# Reshaping a minibinder for an XRE family regulator

A tyrosine on a helix near the target's N-terminus held a distinctive place in this binding site, with side chains from both the first and last helices of the binder gathered around it. The target was an XRE family transcriptional regulator from Eubacteriales, and the starting design was a three-helix minibinder of 79 residues.

Target sequence: MSRLNYKEYQKLIGDRIKQYRVNAGISQKDLENESGVSVRSISRLEQGASVQLESLIKILTALNLDANLDLLIPDQTKRPSFYLEDSRKPKQRVRKKERSNDNFKWGDEK

Starting binder: SDEELRAARLDIIREEINMAVVLLATGLAGDNPDASERTIARMTEPFGRTAVRYAAEEHGLTDAEVAELLADVRYVLFN

Modelled complex:
């Protein structure tokens, strides 16, 4: 029962973002100017409310906190297990015909 | 004390993953104001599973620790 639930984590995240902003010595208005995100949205995020994903990324980038997103969207091609145990082709959503300037040779094209 | 150190390490990993997952869900909810909380949680859960696998590889986590972290992600997202 000592687990934090969704809302408790949202509040914790907001408190920490505020802490990073304050430690950087900038106001919410300063962050607005740097991020392009309104003071209202910055305040909502700091209070643990939702904001649009684009706004969230802009705020994090302005505070130099955007690297934490790598935990969620890692580049699977950089993992050794991707190459050692699974020689299946990476799943690709759509294989567009990129007529553009790939160095791909059409000799084996169908 | 070794048990305490391992537990403390797992708690740090848990917090990092759960915070990242909630951060993503927060933005997805903002982009999808008509979506239910359950829909947002379902959209987010696969990224949480990926993060747990990444942490398992990076920190040498046991299968039991992985199962615990996966259960925590689901708890956070669906409760």

Every structure and outcome here was computed, and none was measured in an assay.

In the starting model, binder helix 1 lay against that tyrosine, Tyr9, and a hydrophobic target surface including Ile13, Leu56, Leu60 and Leu72. Helix 2 reached the target's Pro74 and Arg79, while helix 3 met its N-terminal end. Each candidate was compared with the reference, meaning the best design up to that point.

## 1. L23I

Predicted affinity for the target decreased with L23I, relative to the starting design. Binder Leu23, on helix 1, had nestled among target Ile13, Leu56 and Leu60, but with isoleucine the binder could not be placed reliably. Isoleucine is just as large and oily but branches closer to the backbone, which suggested that shape mattered here.

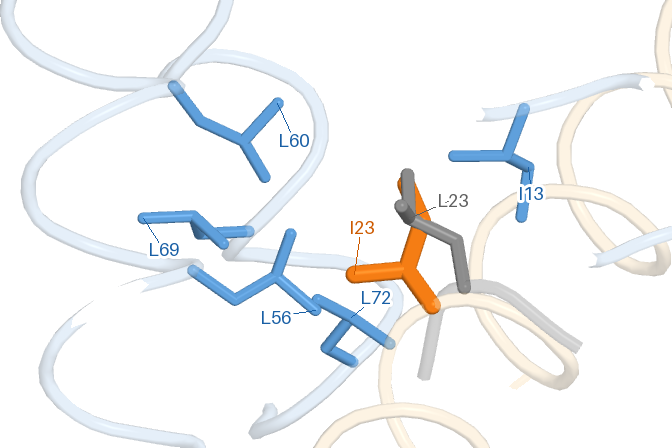
L23I, with the old side chain in gray, the new one in orange, and target residues including Ile13, Leu56 and Leu60 in blue. These views use one predicted model apiece and draw its polar contacts as dashes; the discussion ignores those that don't recur across predictions.

## 2. T26Y

Modelled binding dropped with T26Y. Binder Thr26, on helix 1, had hydrogen-bonded to target Gln10 and rested against Ser50, whereas the variant yielded no trustworthy complex. Tyrosine also carries a hydroxyl, but at the end of a large ring, probably too far out to do the same job.

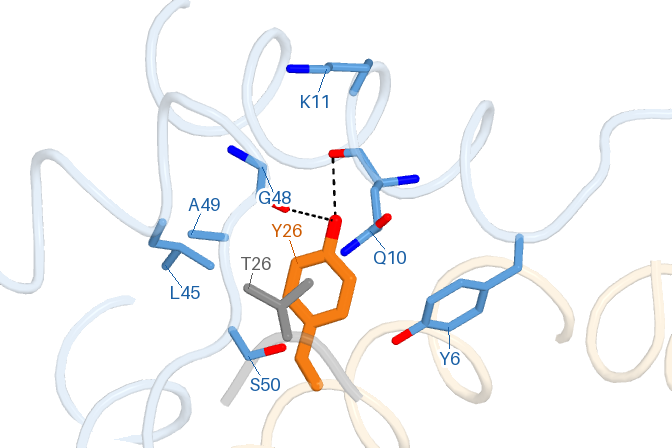
T26Y beside target Tyr6, Gln10 and Ser50.

## 3. L23G

The L23G variant was predicted to bind worse than the reference. Glycine left no side chain to reach target Ile13, Leu56 and Leu60, and the binder's position became uncertain. An unfilled hydrophobic patch and a more flexible helix were both plausible costs.

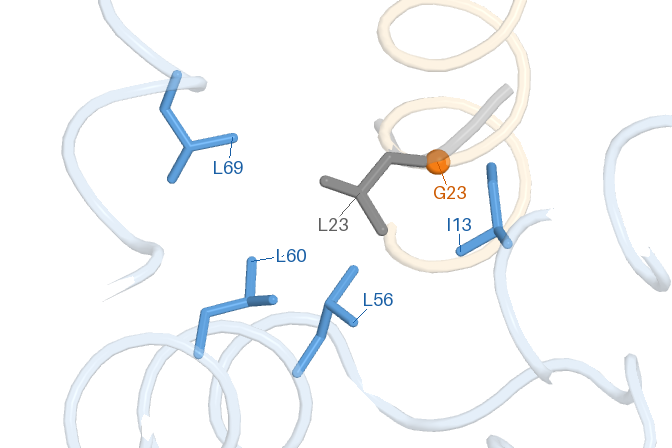
L23G laid onto the earlier design's pose, near target Ile13, Leu56 and Leu60.

## 4. N18A

N18A was predicted to enhance affinity compared with the reference. Binder Asn18, on helix 1, had both touched and hydrogen-bonded to target Tyr9. Alanine kept the packing without the bond, and elsewhere binder Thr50 lost contact with target Pro74.

A hydrogen bond can be worth little when water offers an alternative, and alanine suits a helix much better than asparagine does, which may explain the gain. N18A was carried forward.

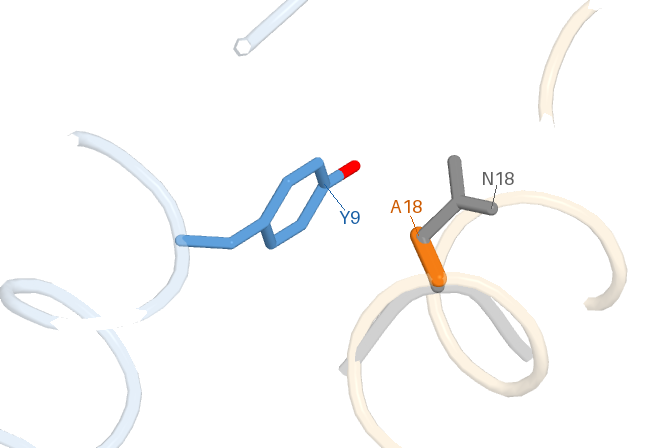
N18A next to target Tyr9.

## 5. L23Q

Against the new reference, L23Q lost heavily on predicted binding. The leucine's contacts with target Ile13, Leu56 and Leu60 gave way to a complex too uncertain to interpret. Glutamine's amide needs hydrogen-bond partners, and those hydrocarbon side chains could offer none, a likely reason for the large penalty.

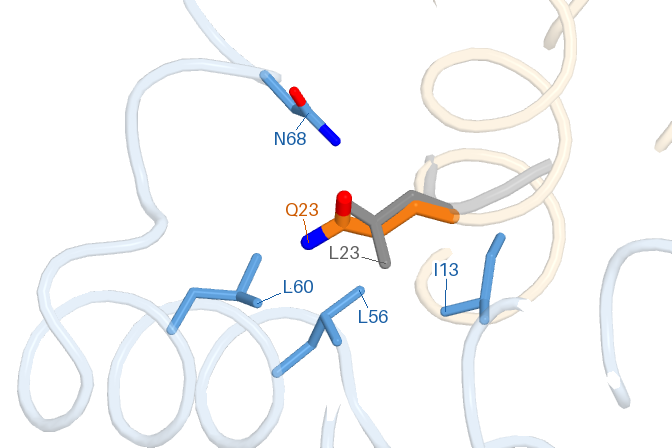
L23Q superimposed on the earlier design's pose, with target Ile13, Leu56, Leu60 and Asn68.

## 6. A55V

The model indicated that A55V strengthened the interface. Binder Ala55, on helix 2, had made no consistent contact with the target, and valine only grazed target Leu71. More changed nearby: binder Leu24 met target Leu53, binder Ala51 met target Leu71, and binder Thr50 regained target Pro74.

The benefit may therefore have been indirect, with the larger side chain adjusting how the helices sat. A55V joined N18A in the reference.

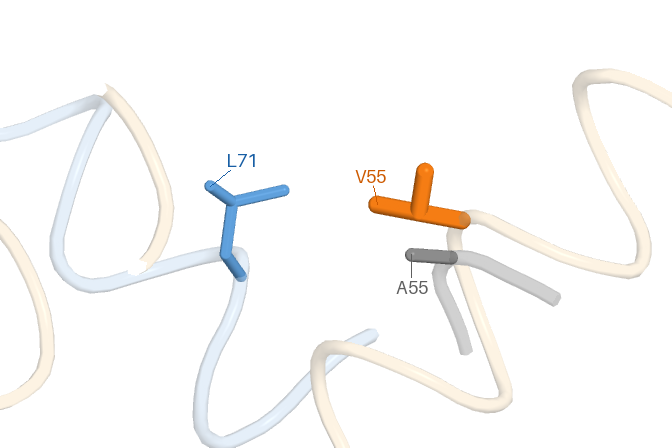
A55V near target Leu71.

## 7. A18G

Computed affinity decreased following A18G. Binder Ala18 had rested on target Tyr9, which glycine hardly reached. Binder Leu24 also slipped off target Leu53, and binder Glu57 lost its packing and salt bridge with target Arg79. Alanine had now outperformed both asparagine and glycine, consistent with a preference for a small, helix-favoring side chain.

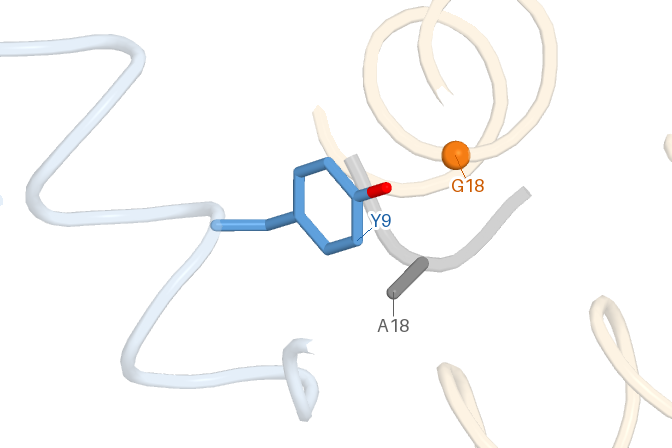
A18G alongside target Tyr9.

## 8. F47Y

Predicted binding stayed about level with F47Y. Binder Phe47, on helix 2, had leaned on target Leu72; tyrosine made only a glancing contact, and binder Glu57 stopped packing against target Arg79. Keeping an aromatic ring may have been enough, with the hydroxyl adding no evident benefit. The reference kept phenylalanine.

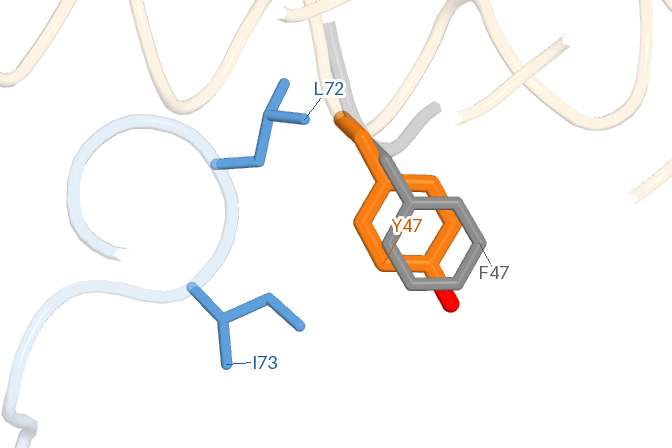
F47Y with target Leu72 and Ile73.

## 9. L23A

The L23A variant bound the target worse, according to the prediction. Where leucine had pressed against target Ile13, Leu56 and Leu60, alanine just brushed Ile13, Leu56 and Leu69. Since alanine is an excellent helix former, the loss pointed to missing hydrophobic bulk.

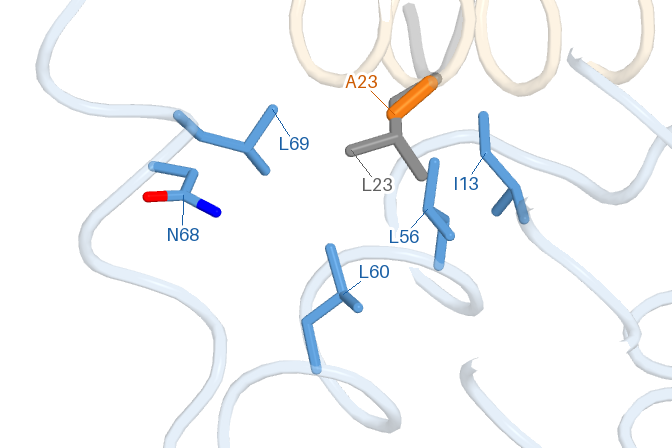
L23A among target Ile13, Leu56, Leu60 and Leu69.

## 10. F47L

F47L was predicted to reduce affinity relative to the reference. Leucine kept only a trace of phenylalanine's contact with target Leu72. Packing was also lost between binder Leu24 and target Leu53, and between binder Glu57 and target Arg79.

Tyrosine had loosened the Leu72 and Arg79 contacts too, without a penalty. The difference may have been that an aromatic ring supported the surrounding interface in a way leucine could not.

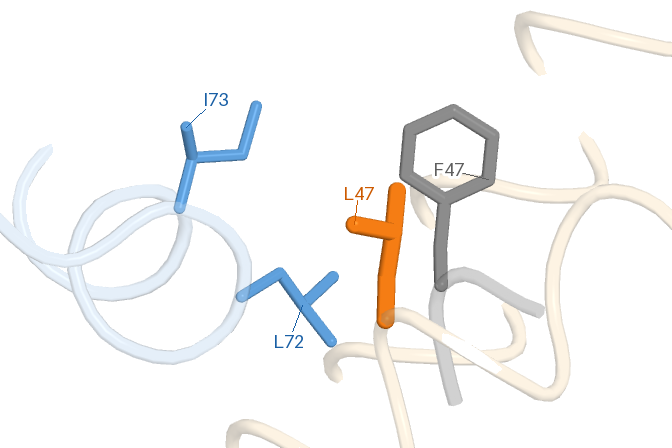
F47L beside target Leu72 and Ile73.

## 11. E37W

Against the reference, E37W won on predicted binding. Binder Glu37, on helix 2, had formed a salt bridge with target Lys7. Tryptophan instead settled against target Tyr6, while binder Ala25 lost its own contact with that tyrosine.

Salt bridges exposed to water often contribute little, so covering an aromatic side chain with a broad indole ring was plausibly the better trade. E37W was carried forward with N18A+A55V.

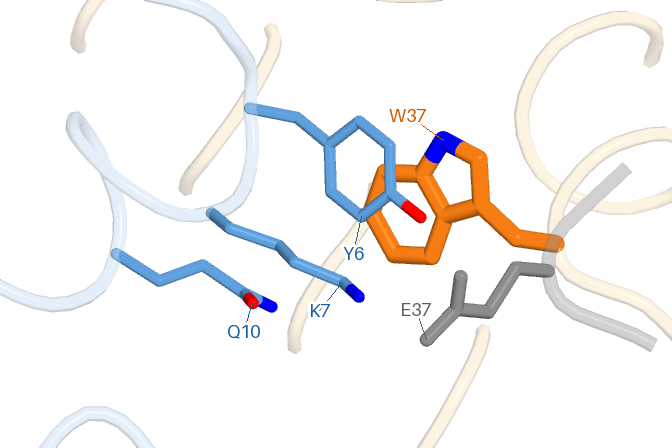
E37W near target Tyr6, Lys7 and Gln10.

## 12. A25Y

In the model, A25Y greatly weakened the interface. Binder Ala25, on helix 1, no longer made a persistent target contact, yet tyrosine there left no dependable bound arrangement. The contacts did not explain this, though a large ring may have crowded the space near target Tyr6 and Gln10.

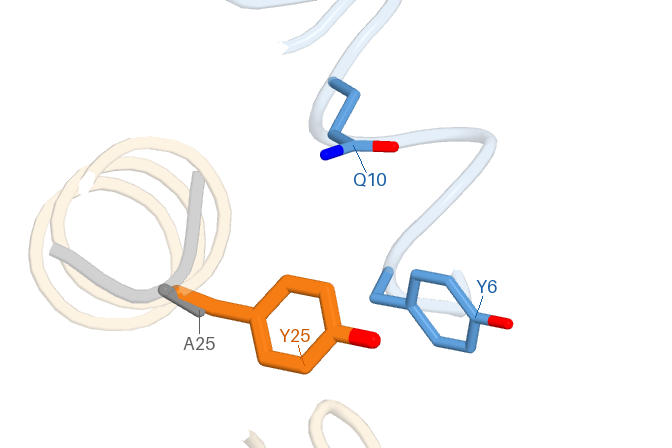
A25Y laid onto the earlier design's pose, beside target Tyr6 and Gln10.

## 13. D31I

Expected affinity fell sharply following D31I. Binder Asp31, on helix 1, had lain against target Gln52 and Leu53 and hydrogen-bonded to the Leu53 backbone. With isoleucine, the prediction gave no reliable docking. A hydrocarbon side chain cannot make that bond, so the substitution probably removed a polar anchor.

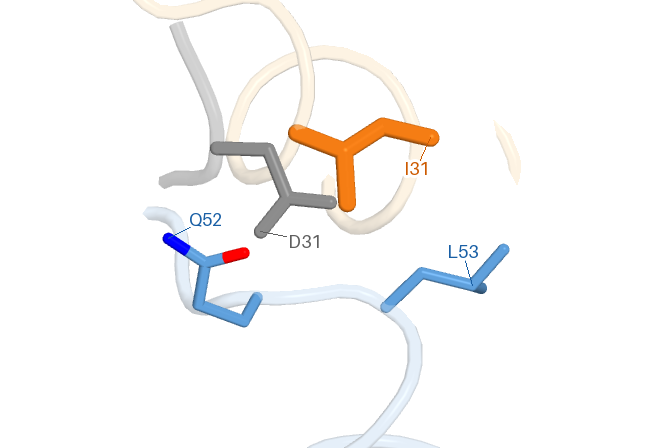
D31I next to target Gln52 and Leu53.

## 14. E16Y

Computed binding held roughly steady with E16Y. Binder Glu16, on helix 1, had only skimmed target Leu71. Tyrosine packed against target Leu71, Phe104 and Trp106 and hydrogen-bonded to the backbone of Lys105.

The new partners lay near the target's C-terminus, and the cost of pinning down a possibly mobile tail may have offset their value. Binder Leu24 also lost target Leu53. The substitution was not kept.

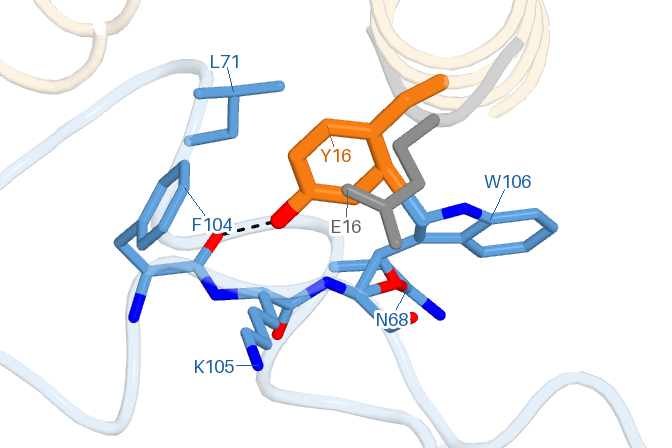
E16Y with target Leu71, Phe104, Lys105 and Trp106.

## 15. L24V

The L24V variant was predicted to bind far worse than the reference. Binder Leu24, on helix 1, had spanned target Leu53 and Leu72, but the shorter valine reached only Leu72. Binder Thr50 also parted from target Pro74.

Each of those contacts had been lost before without harm, so neither alone readily explained the size of the drop. Their combined loss, along with valine's poorer fit in a helix, might have been responsible.

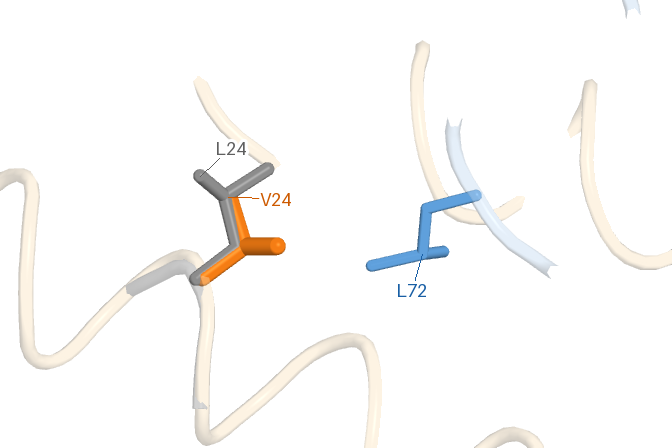
L24V near target Leu72, with the old binder laid onto the new pose.

## 16. W37M

W37M was predicted to reduce affinity compared with the reference. Methionine still contacted target Tyr6, and binder Ala25 regained its contact there, so the contacts alone did not account for the decline. A flexible chain may simply have covered the tyrosine less effectively than a rigid, flat ring. Tryptophan stayed.

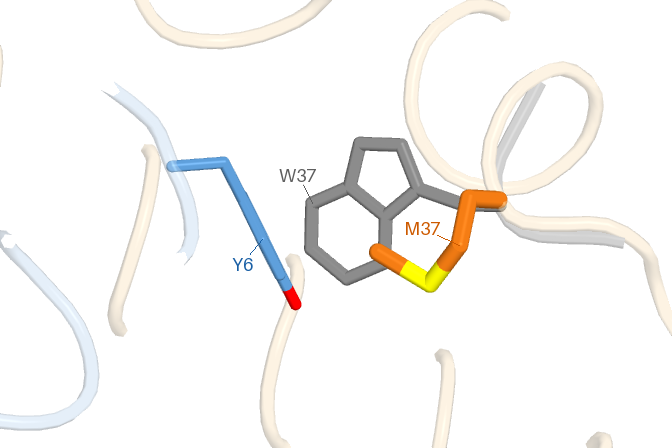
W37M beside target Tyr6, with the old binder superimposed on the new pose.

## 17. E16R

Against the reference, E16R came out ahead on modelled binding. Where binder Glu16 had scarcely reached target Leu71, arginine lay against it, probably using the hydrocarbon part of its long side chain.

Tyrosine had also reached Leu71 and removed the negative charge, without a gain. Arginine's advantage may have come from its positive charge, or from leaving binder Leu24 in contact with target Leu53. E16R was kept.

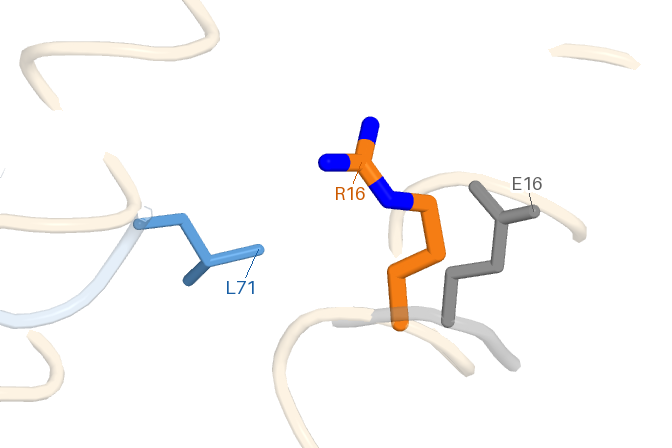
E16R alongside target Leu71.

## The resulting design

The best design overall was E16R+N18A+E37W+A55V, which had a confidently modelled interface and was predicted to bind far better than the start.

Final binder: SDEELRAARLDIIRERIAMAVVLLATGLAGDNPDASWRTIARMTEPFGRTAVRYVAEEHGLTDAEVAELLADVRYVLFN

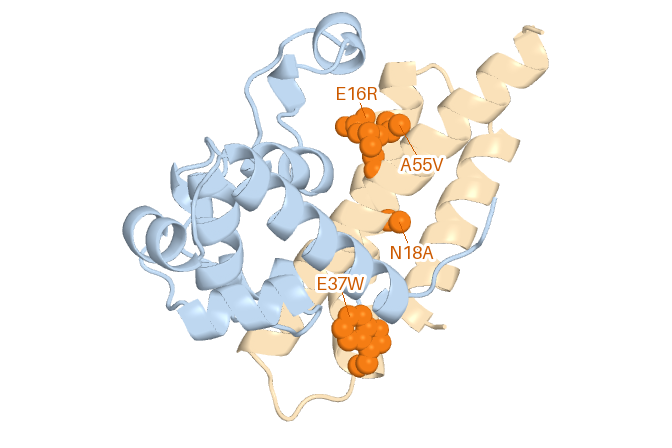
The final complex, with the target in pale blue, the binder in pale orange, and side chains that differ from the start as orange spheres.

## What this target wants from a binder

The predictions favored a hydrophobic center on helix 1, with binder Leu23 against target Ile13, Leu56, Leu60 and Leu69, and binder Leu24 bridging target Leu53 and Leu72. Beside it they favored short polar side chains: binder Thr26 for target Gln10, and binder Asp31 for the backbone of target Leu53.

Further out, the preferred binder residues were a small Ala18 on target Tyr9, a broad Trp37 on target Tyr6, an aromatic ring at position 47 near target Leu72, and Arg16 and Val55 near target Leu71. Binder Met19 and Val22 also covered target Tyr9 and Ile13, and binder Glu15 and Glu57 formed salt bridges with target Arg16 and Arg79 respectively, although those binder positions were never varied.

The predictions argued against shrinking or reshaping the central leucines, putting glycine at binder position 18, or giving up the rings at 37 and 47. The changes most worth avoiding were a polar amide at 23, valine at 24, a bulky ring at 25 and a hydrophobic replacement for Asp31.